The target is an iron-sulfur cluster biosynthesis family protein from Lactobacillus, possibly just one domain of it.

Target sequence: MSNSETVNVNIKSAAADKVKNQVEDGQIVLLSLNDGSNKYSDVGGSCAAGSRFQFVILDKQDPDFSIEVENNAGLKIYTSPAEMQYLGNDLVVDVKNAAMSLSDDSGVIDGAMTINEYKPSDQ

The binder is a 64-residue helical minibinder, starting from: SIIEEYKKALGLSDEEFEKKKEKEEKHFELVFKYFKGEGETFEELREKMYRIRLERLLRQLAAQ

Predicted complex (target, then binder):
């Protein structure tokens, strides 16, 4: 039974494998909106606010994403207040039909969650 | 109200919904801690978060 003083995500084994295959030692992971609202978004068209999420792989922590997300996969995961308004209790990341899915205690948040590595060369 | 619509869409008994609401509102308080100083009141944030939950639930039901 979770006390909701911290943010936690349960990453099922198939999803954990997918993320860990792309994360190198020393890298961190952001749980980030992918709806056009922040610099990590890679969508080309408009999406409903809060409808798309991604794991963003970084070499350095972003100070705007300072909320630590506890997890069972041994990853250094962070998020931000903007994401938190769309995230409920009992977060789960799983693989369904070869697609990564993010859900909470109220249901599916994003059935096509992605993993992306952010290159800071775009300055 | 948005909360009454949410309860109806969930299809939960009064007892089940009160337990869910209690857990959800503790979570809203946690989120508000991170949003402090943004000009939003707790009531405004709570309303928004219920609306997000309702809209997702309705979208899921429509997809069945």
């Amino acid at each position: 039974m979770s006390n909701s003083e911290t943010v936690n995500v349960n990453i099922k084994s198939a999803a954990a494998d997918k993320v860990k295959n792309q994360v190198e030692d020393g890298q961190i992971v952001l749980l980030s909106l992918n709806d056009g609202s922040n610099k990590y978004s890679d969508v080309g068209g408009s999406c409903a606010a809060g409808s798309r999420f991604q794991f963003v792989i970084l070499d350095k922590q972003d100070p705007d994403f300072s909320i630590e997300v506890e997890n069972n996969a041994g990853l250094k995961i962070y998020t931000s207040p903007a994401e938190m308004q769309y995230l409920g209790n009992d977060l789960v990341v799983d693989v369904k039909n070869a697609a990564m899915s993010l859900s909470d205690d109220s249901g599916v948040i994003d059935g096509a969650m992605t993993i992306n590595e952010y290159k800071p060369s775009d300055q | 109200s948005i909360i009454e619509e949410y309860k109806k869409a969930l299809g939960l008994s009064d007892e089940e919904f009160e337990k869910k609401k209690e857990k959800e509102e503790k979570h809203f308080e946690l989120v508000f801690k991170y949003f402090k100083g943004e000009g939003e009141t707790f009531e405004e944030l709570r309303e928004k978060m219920y609306r997000i939950r309702l809209e997702r639930l309705l979208r899921q039901l429509a997809a069945q």

The site combines a helical patch (P81, M84, Q85, Y86) with nearby loops, chiefly L87 to N89 and D104 to I109. The binder meets it mainly through helices 2 and 3. Nothing here is measured in a lab: all structures and binding effects are computed predictions. Each mutant is compared with the baseline, the best design so far.

## Mutant 1: V31→R

My read on V31→R is a predicted loss in affinity. Binder V31 packs against target M84. Arginine keeps that contact and hydrogen-bonds to the M84 and L87 backbone, but binder H27 loses its packing on L87 and M49 its packing on Q85. The long side chain may unsettle its neighbors.

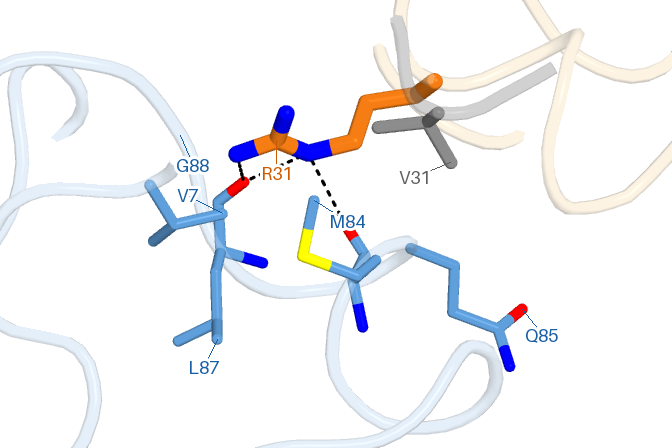
V31→R near target M84 and L87, with the old side chain gray, the new one orange and target residues blue. In every panel, a dashed line is a polar contact in that particular model; the text goes by what most predictions agree on, which may be fewer bonds.

## Mutant 2: R53→Y

With R53→Y, the binder should track the baseline closely in predicted affinity. Binder R53 only grazes the target here. Tyrosine packs on target G88, while binder E24 loses its hydrogen bond to S106 and H27 its packing on L87. The trade looks even, so the baseline stays.

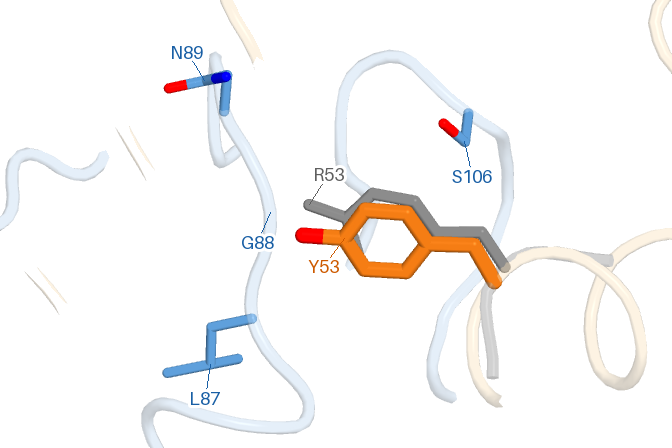
R53→Y beside target L87, G88, N89 and S106.

## Mutant 3: K20→R + H27→Y

The computed call on K20→R + H27→Y is favorable. Binder R20 keeps lysine's hydrogen bond to the target D105 backbone and adds one to S106, as its forked, donor-rich tip allows. Y27 still lies against L87 to N89, but bonds to the backbone of M84 instead of L87. Binder R53 now bonds to the L87 backbone. I can't divide the credit, and both changes enter the baseline.

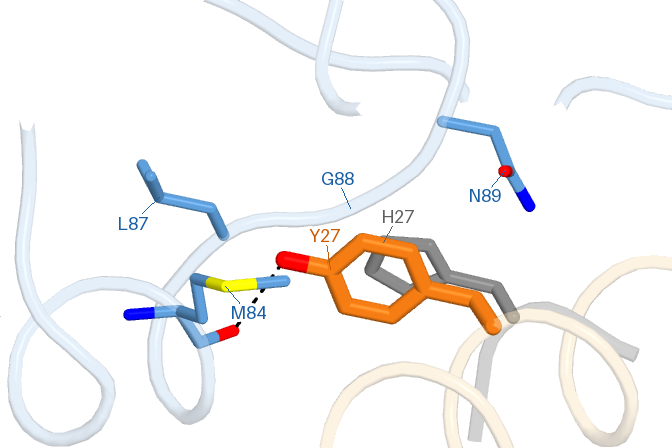
H27→Y against target M84, L87, G88 and N89.

## Mutant 4: K26→S + R53→H

Make K26→S + R53→H and predicted binding drops sharply. No reliable bound arrangement emerges. Binder K26 has no stable target contact, so I suspect position 53, where histidine may be too short to reach the target L87 backbone.

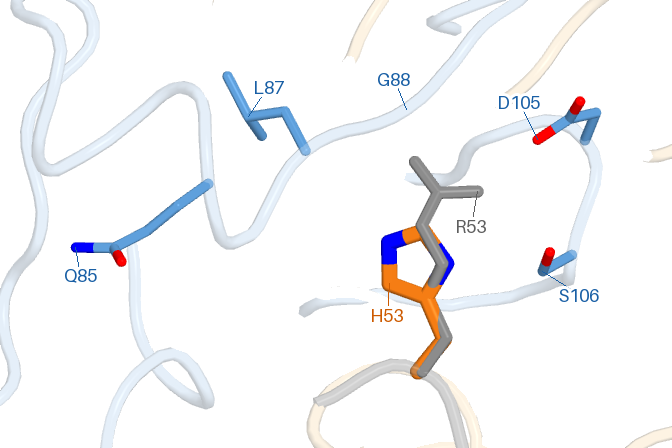
R53→H overlaid on the baseline pose, near target L87 and G88.

## Mutant 5: R53→L

I read R53→L as a large predicted loss. Leucine's side chain cannot hydrogen-bond to target L87, and the binder's placement becomes uncertain. This change comes alone, so R53 matters in this baseline. Tyrosine was tolerated earlier, but that was before R53 had this bond.

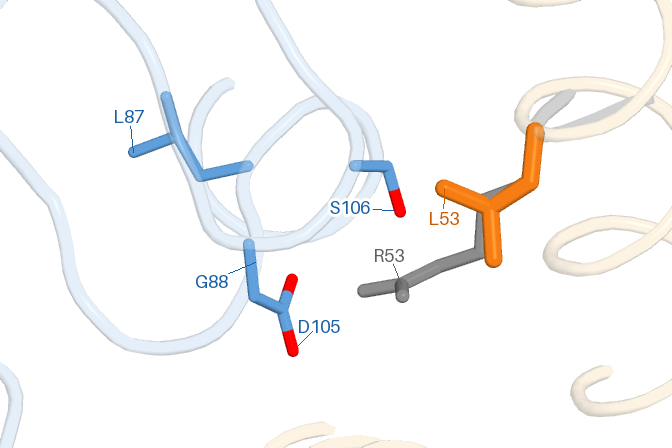
R53→L overlaid on the baseline pose, near target L87 and G88.

## Mutant 6: K26→L + R56→A

With K26→L + R56→A, expect binding far below the baseline. Binder R56 forms a salt bridge with target D104 and packs on I109, and alanine has neither the charge nor the reach. That plausibly explains the lack of a convincing complex, though K26→L could contribute.

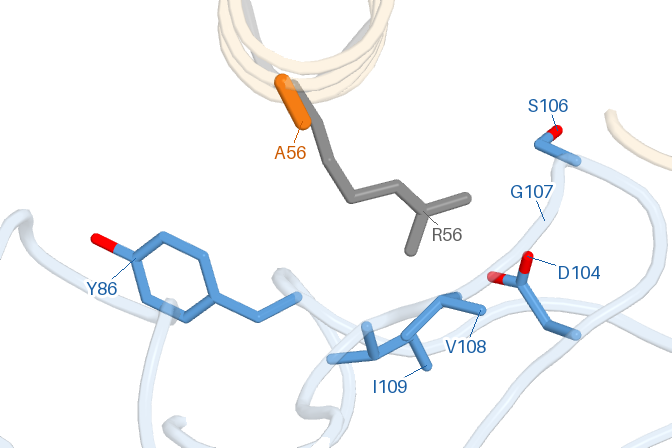
R56→A overlaid on the baseline pose, near target D104 and I109.

## Mutant 7: K48→Q + R56→K

For K48→Q + R56→K, the prediction is strongly unfavorable. Both look conservative, yet the binder finds no dependable position. Lysine at 56 keeps the charge but lacks arginine's flat tip for pairing with target D104, while glutamine at 48 may not preserve the hydrogen bond to target Q85.

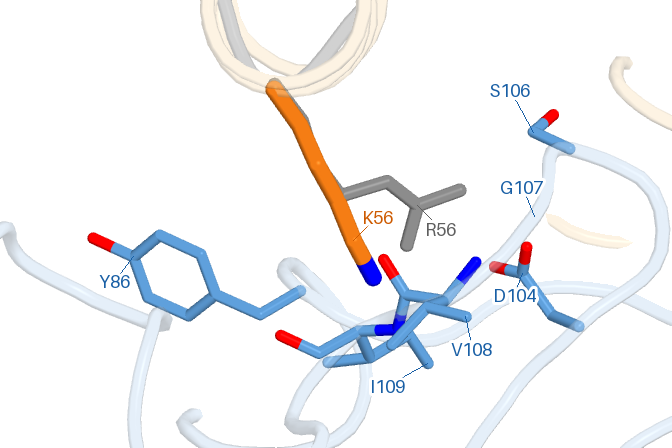
R56→K overlaid on the baseline pose, near target D104 and I109.

## Mutant 8: R20→E + M49→L

Put in R20→E + M49→L and modelled binding falls steeply, with no clear docking. Glutamate replaces the donor to target D105 and S106 with a negative charge beside an aspartate, so repulsion is plausible. Branched leucine may also fit target Q85 less well than flexible M49.

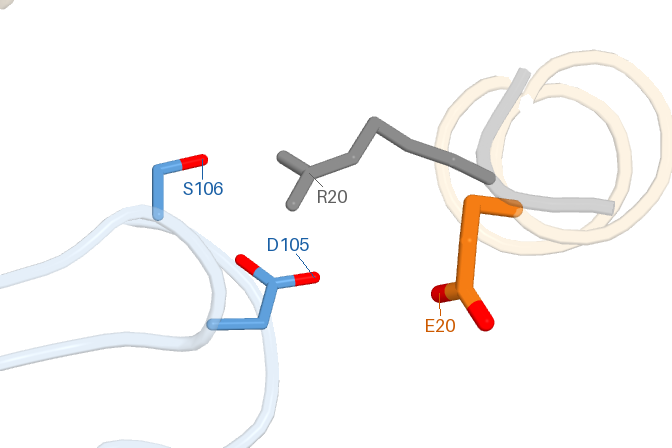
R20→E overlaid on the baseline pose, near target D105 and S106.

## Mutant 9: Y34→R + R53→L

My take on Y34→R + R53→L is a major loss of predicted affinity. Binder Y34 covers target I67, P81 and M84, a nonpolar patch that seems ill suited to a charge. But R53→L already leaves the complex unresolved by itself, so this says little about position 34.

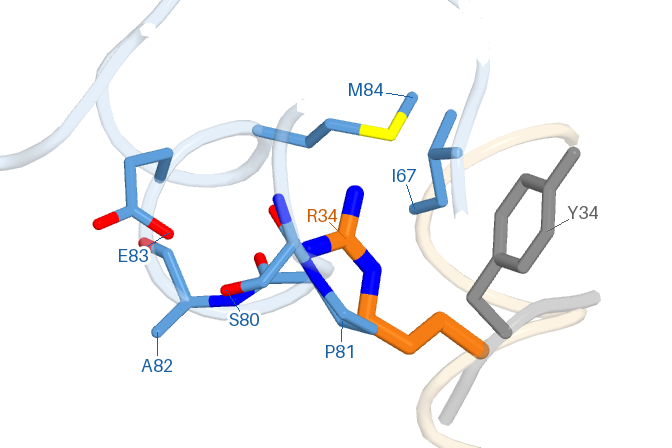
Y34→R overlaid on the baseline pose, near target I67, P81 and M84.

## Mutant 10: I52→S + R53→Q

Carrying I52→S + R53→Q, the binder is predicted to trail the baseline badly. Serine removes the nonpolar bulk that rests on target Q85 and Y86, and glutamine may fall short of the L87 backbone. With no trustworthy pose, either could be responsible.

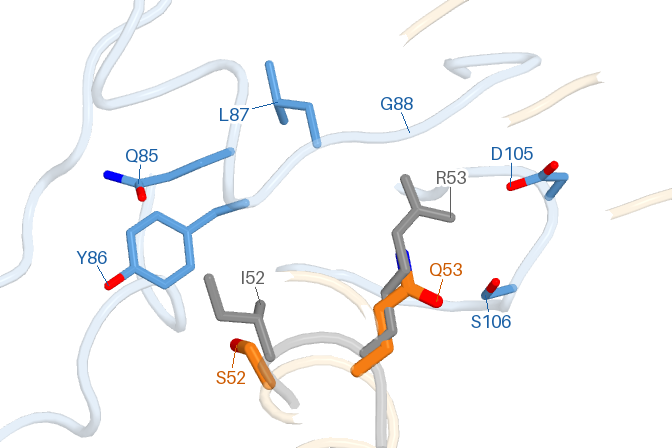
I52→S + R53→Q overlaid on the baseline pose, near target Q85, Y86 and L87.

## Mutant 11: E24→T + Y27→V

The computed verdict on E24→T + Y27→V is very unfavorable. Threonine removes a negative charge near target D105 but only brushes N89. Valine gives up Y27's hydrogen bond to M84 and most of its packing on L87 to N89. Binder R20 also loses S106 and Y34 loses M84, suggesting that helix 2 sits less snugly.

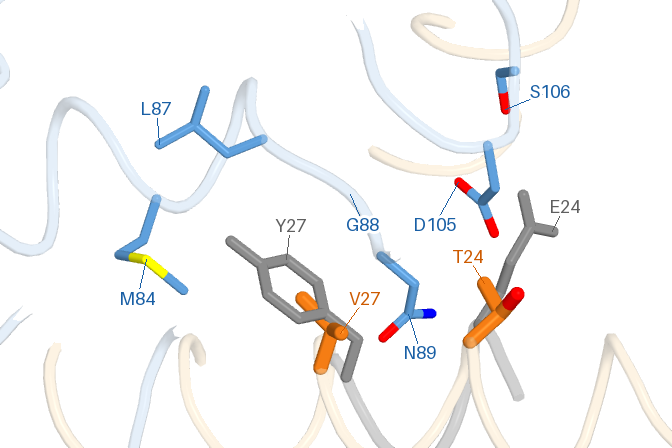
E24→T + Y27→V near target M84, L87, N89 and D105.

## Mutant 12: E24→S + M49→Q

Introduce E24→S + M49→Q and predicted binding goes a long way down. Binder Q49 still packs on target Q85 and adds a hydrogen bond to its backbone, but I52 loses contact with Q85. S24 hardly reaches N89, and R20 again loses S106. Perhaps E24 helps orient R20 despite the nearby like charge, though neither mutant isolates it.

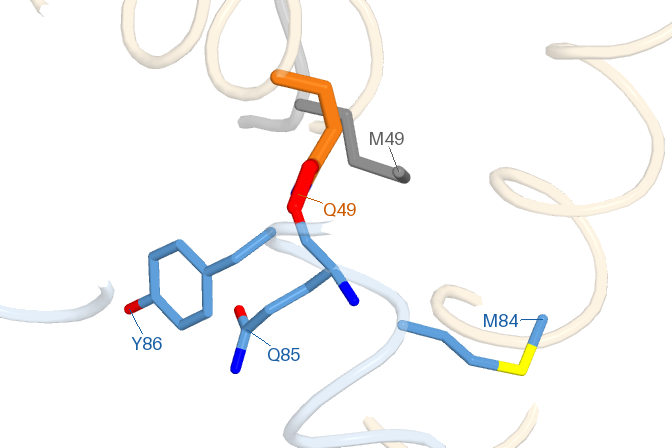
M49→Q against target M84, Q85 and Y86.

## Mutant 13: K26→L + I52→P

K26→L + I52→P reads as a heavy predicted loss, with no credible bound model. Proline lacks the backbone NH that a helix needs, so it probably distorts helix 3 where binder I52 meets target Q85 and Y86. The part played by K26→L remains unknown.

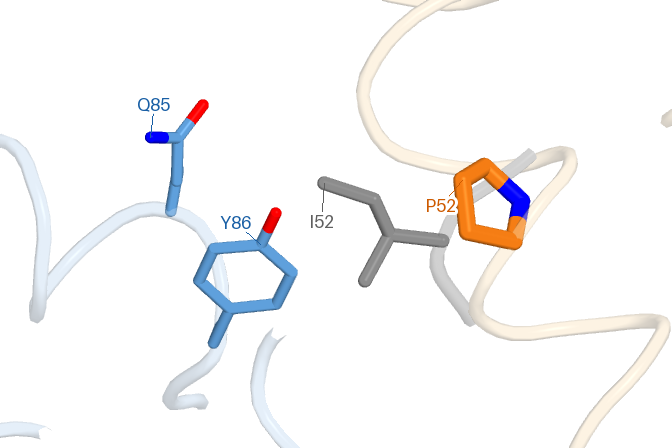
I52→P overlaid on the baseline pose, near target Q85 and Y86.

## Mutant 14: F35→M + R56→F

With F35→M + R56→F, the binder is expected to bind much worse than the baseline. The pose is again uncertain. Methionine could plausibly still cover target P81, whereas phenylalanine cannot make R56's salt bridge to D104, making position 56 my main suspect.

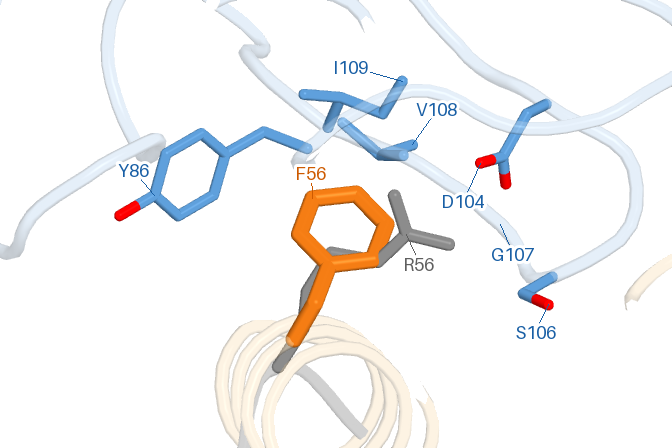
R56→F overlaid on the baseline pose, near target D104 and I109.

## Mutant 15: F35→L

For F35→L, the binding prediction is favorable. Leucine packs on target P81 as phenylalanine did, and binder L45 now reaches Q85. The smaller side chain may let helix 3 settle closer. This becomes the baseline.

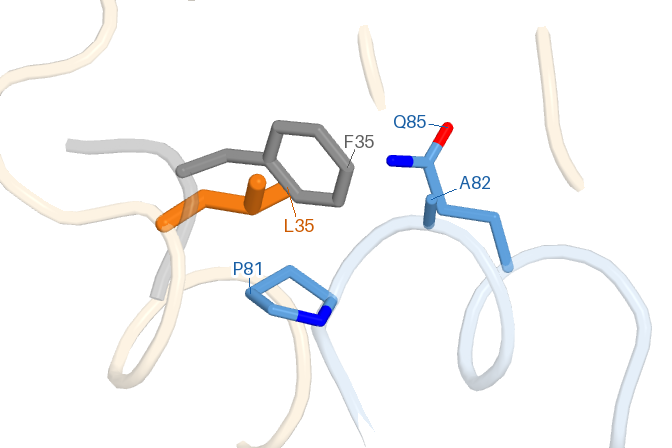
F35→L beside target P81, A82 and Q85.

## Mutant 16: L30→Y

Swap in L30→Y and computed binding falls markedly. Tyrosine keeps leucine's packing on target E5 and M84, adds T6, and hydrogen-bonds to the E5 and T6 backbone. Binder L45 loses Q85, but the contacts don't really explain so large a drop.

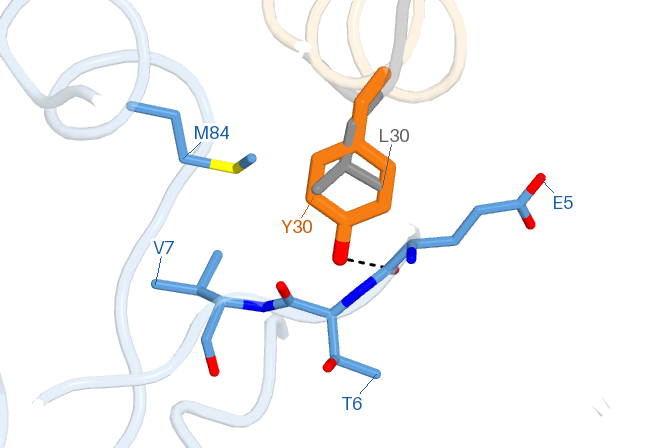
L30→Y near target E5, T6 and M84.

## Mutant 17: D14→K + Q60→N

My read on D14→K + Q60→N is a predicted gain in affinity. The shorter N60 keeps the hydrogen bond to the target V108 backbone and adds packing on G107 and V108. Binder R20 gains a salt bridge with D105 and R56 packs on D104, while K23 lets go of N89 and D90. Position 14 makes no lasting contact either way, though its positive charge may suit this acidic target. Neither change is tested alone, and both are kept.

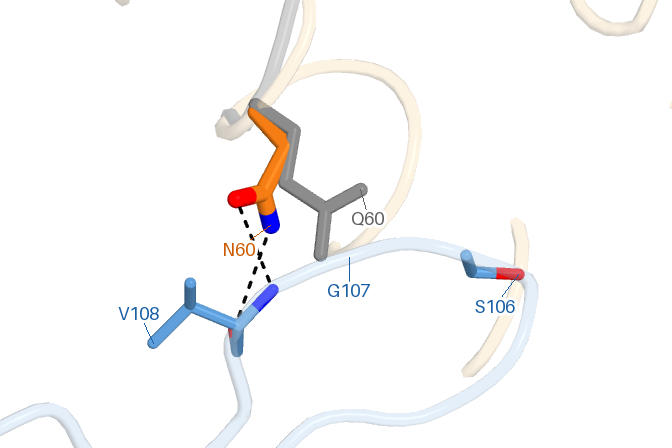
Q60→N near target S106, G107 and V108, with the old binder overlaid on the new pose.

## The resulting design

The best design carries D14→K + K20→R + H27→Y + F35→L + Q60→N. It is predicted to bind far better than the start, with a confidently modelled interface.

Final sequence: SIIEEYKKALGLSKEEFEKRKEKEEKYFELVFKYLKGEGETFEELREKMYRIRLERLLRNLAAQ

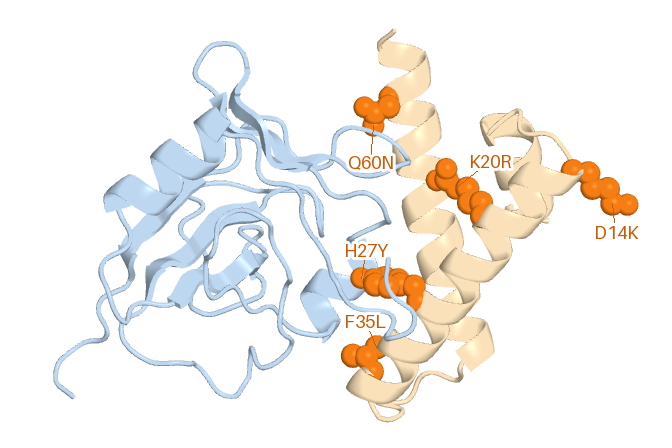
The final complex, target pale blue and binder pale orange, with changed side chains as orange spheres.

At the target's D104 to I109 loop, the predictions favor arginines at binder positions 20 and 56, paired with D105 and D104, and a short amide at 60 against the V108 backbone. They favor Y27 and R53 as hydrogen-bond donors to the exposed backbone of M84 and L87. Over the helical patch, they favor nonpolar packing: L30, V31 and Y34 on M84, L35 on P81, L45 and M49 on Q85, and I52 on Y86, with K48 bonding to Q85.

The clearest things to avoid are tyrosine at 30, arginine at 31 and leucine at 53, each predicted to weaken binding on its own. Replacing R56, shortening E24, making 20 acidic, shrinking 27, or putting serine or proline at 52 also looks risky, though that evidence comes from paired changes. Extra hydrogen bonds alone don't make a better prediction here, so check what each change does to its neighbors' packing.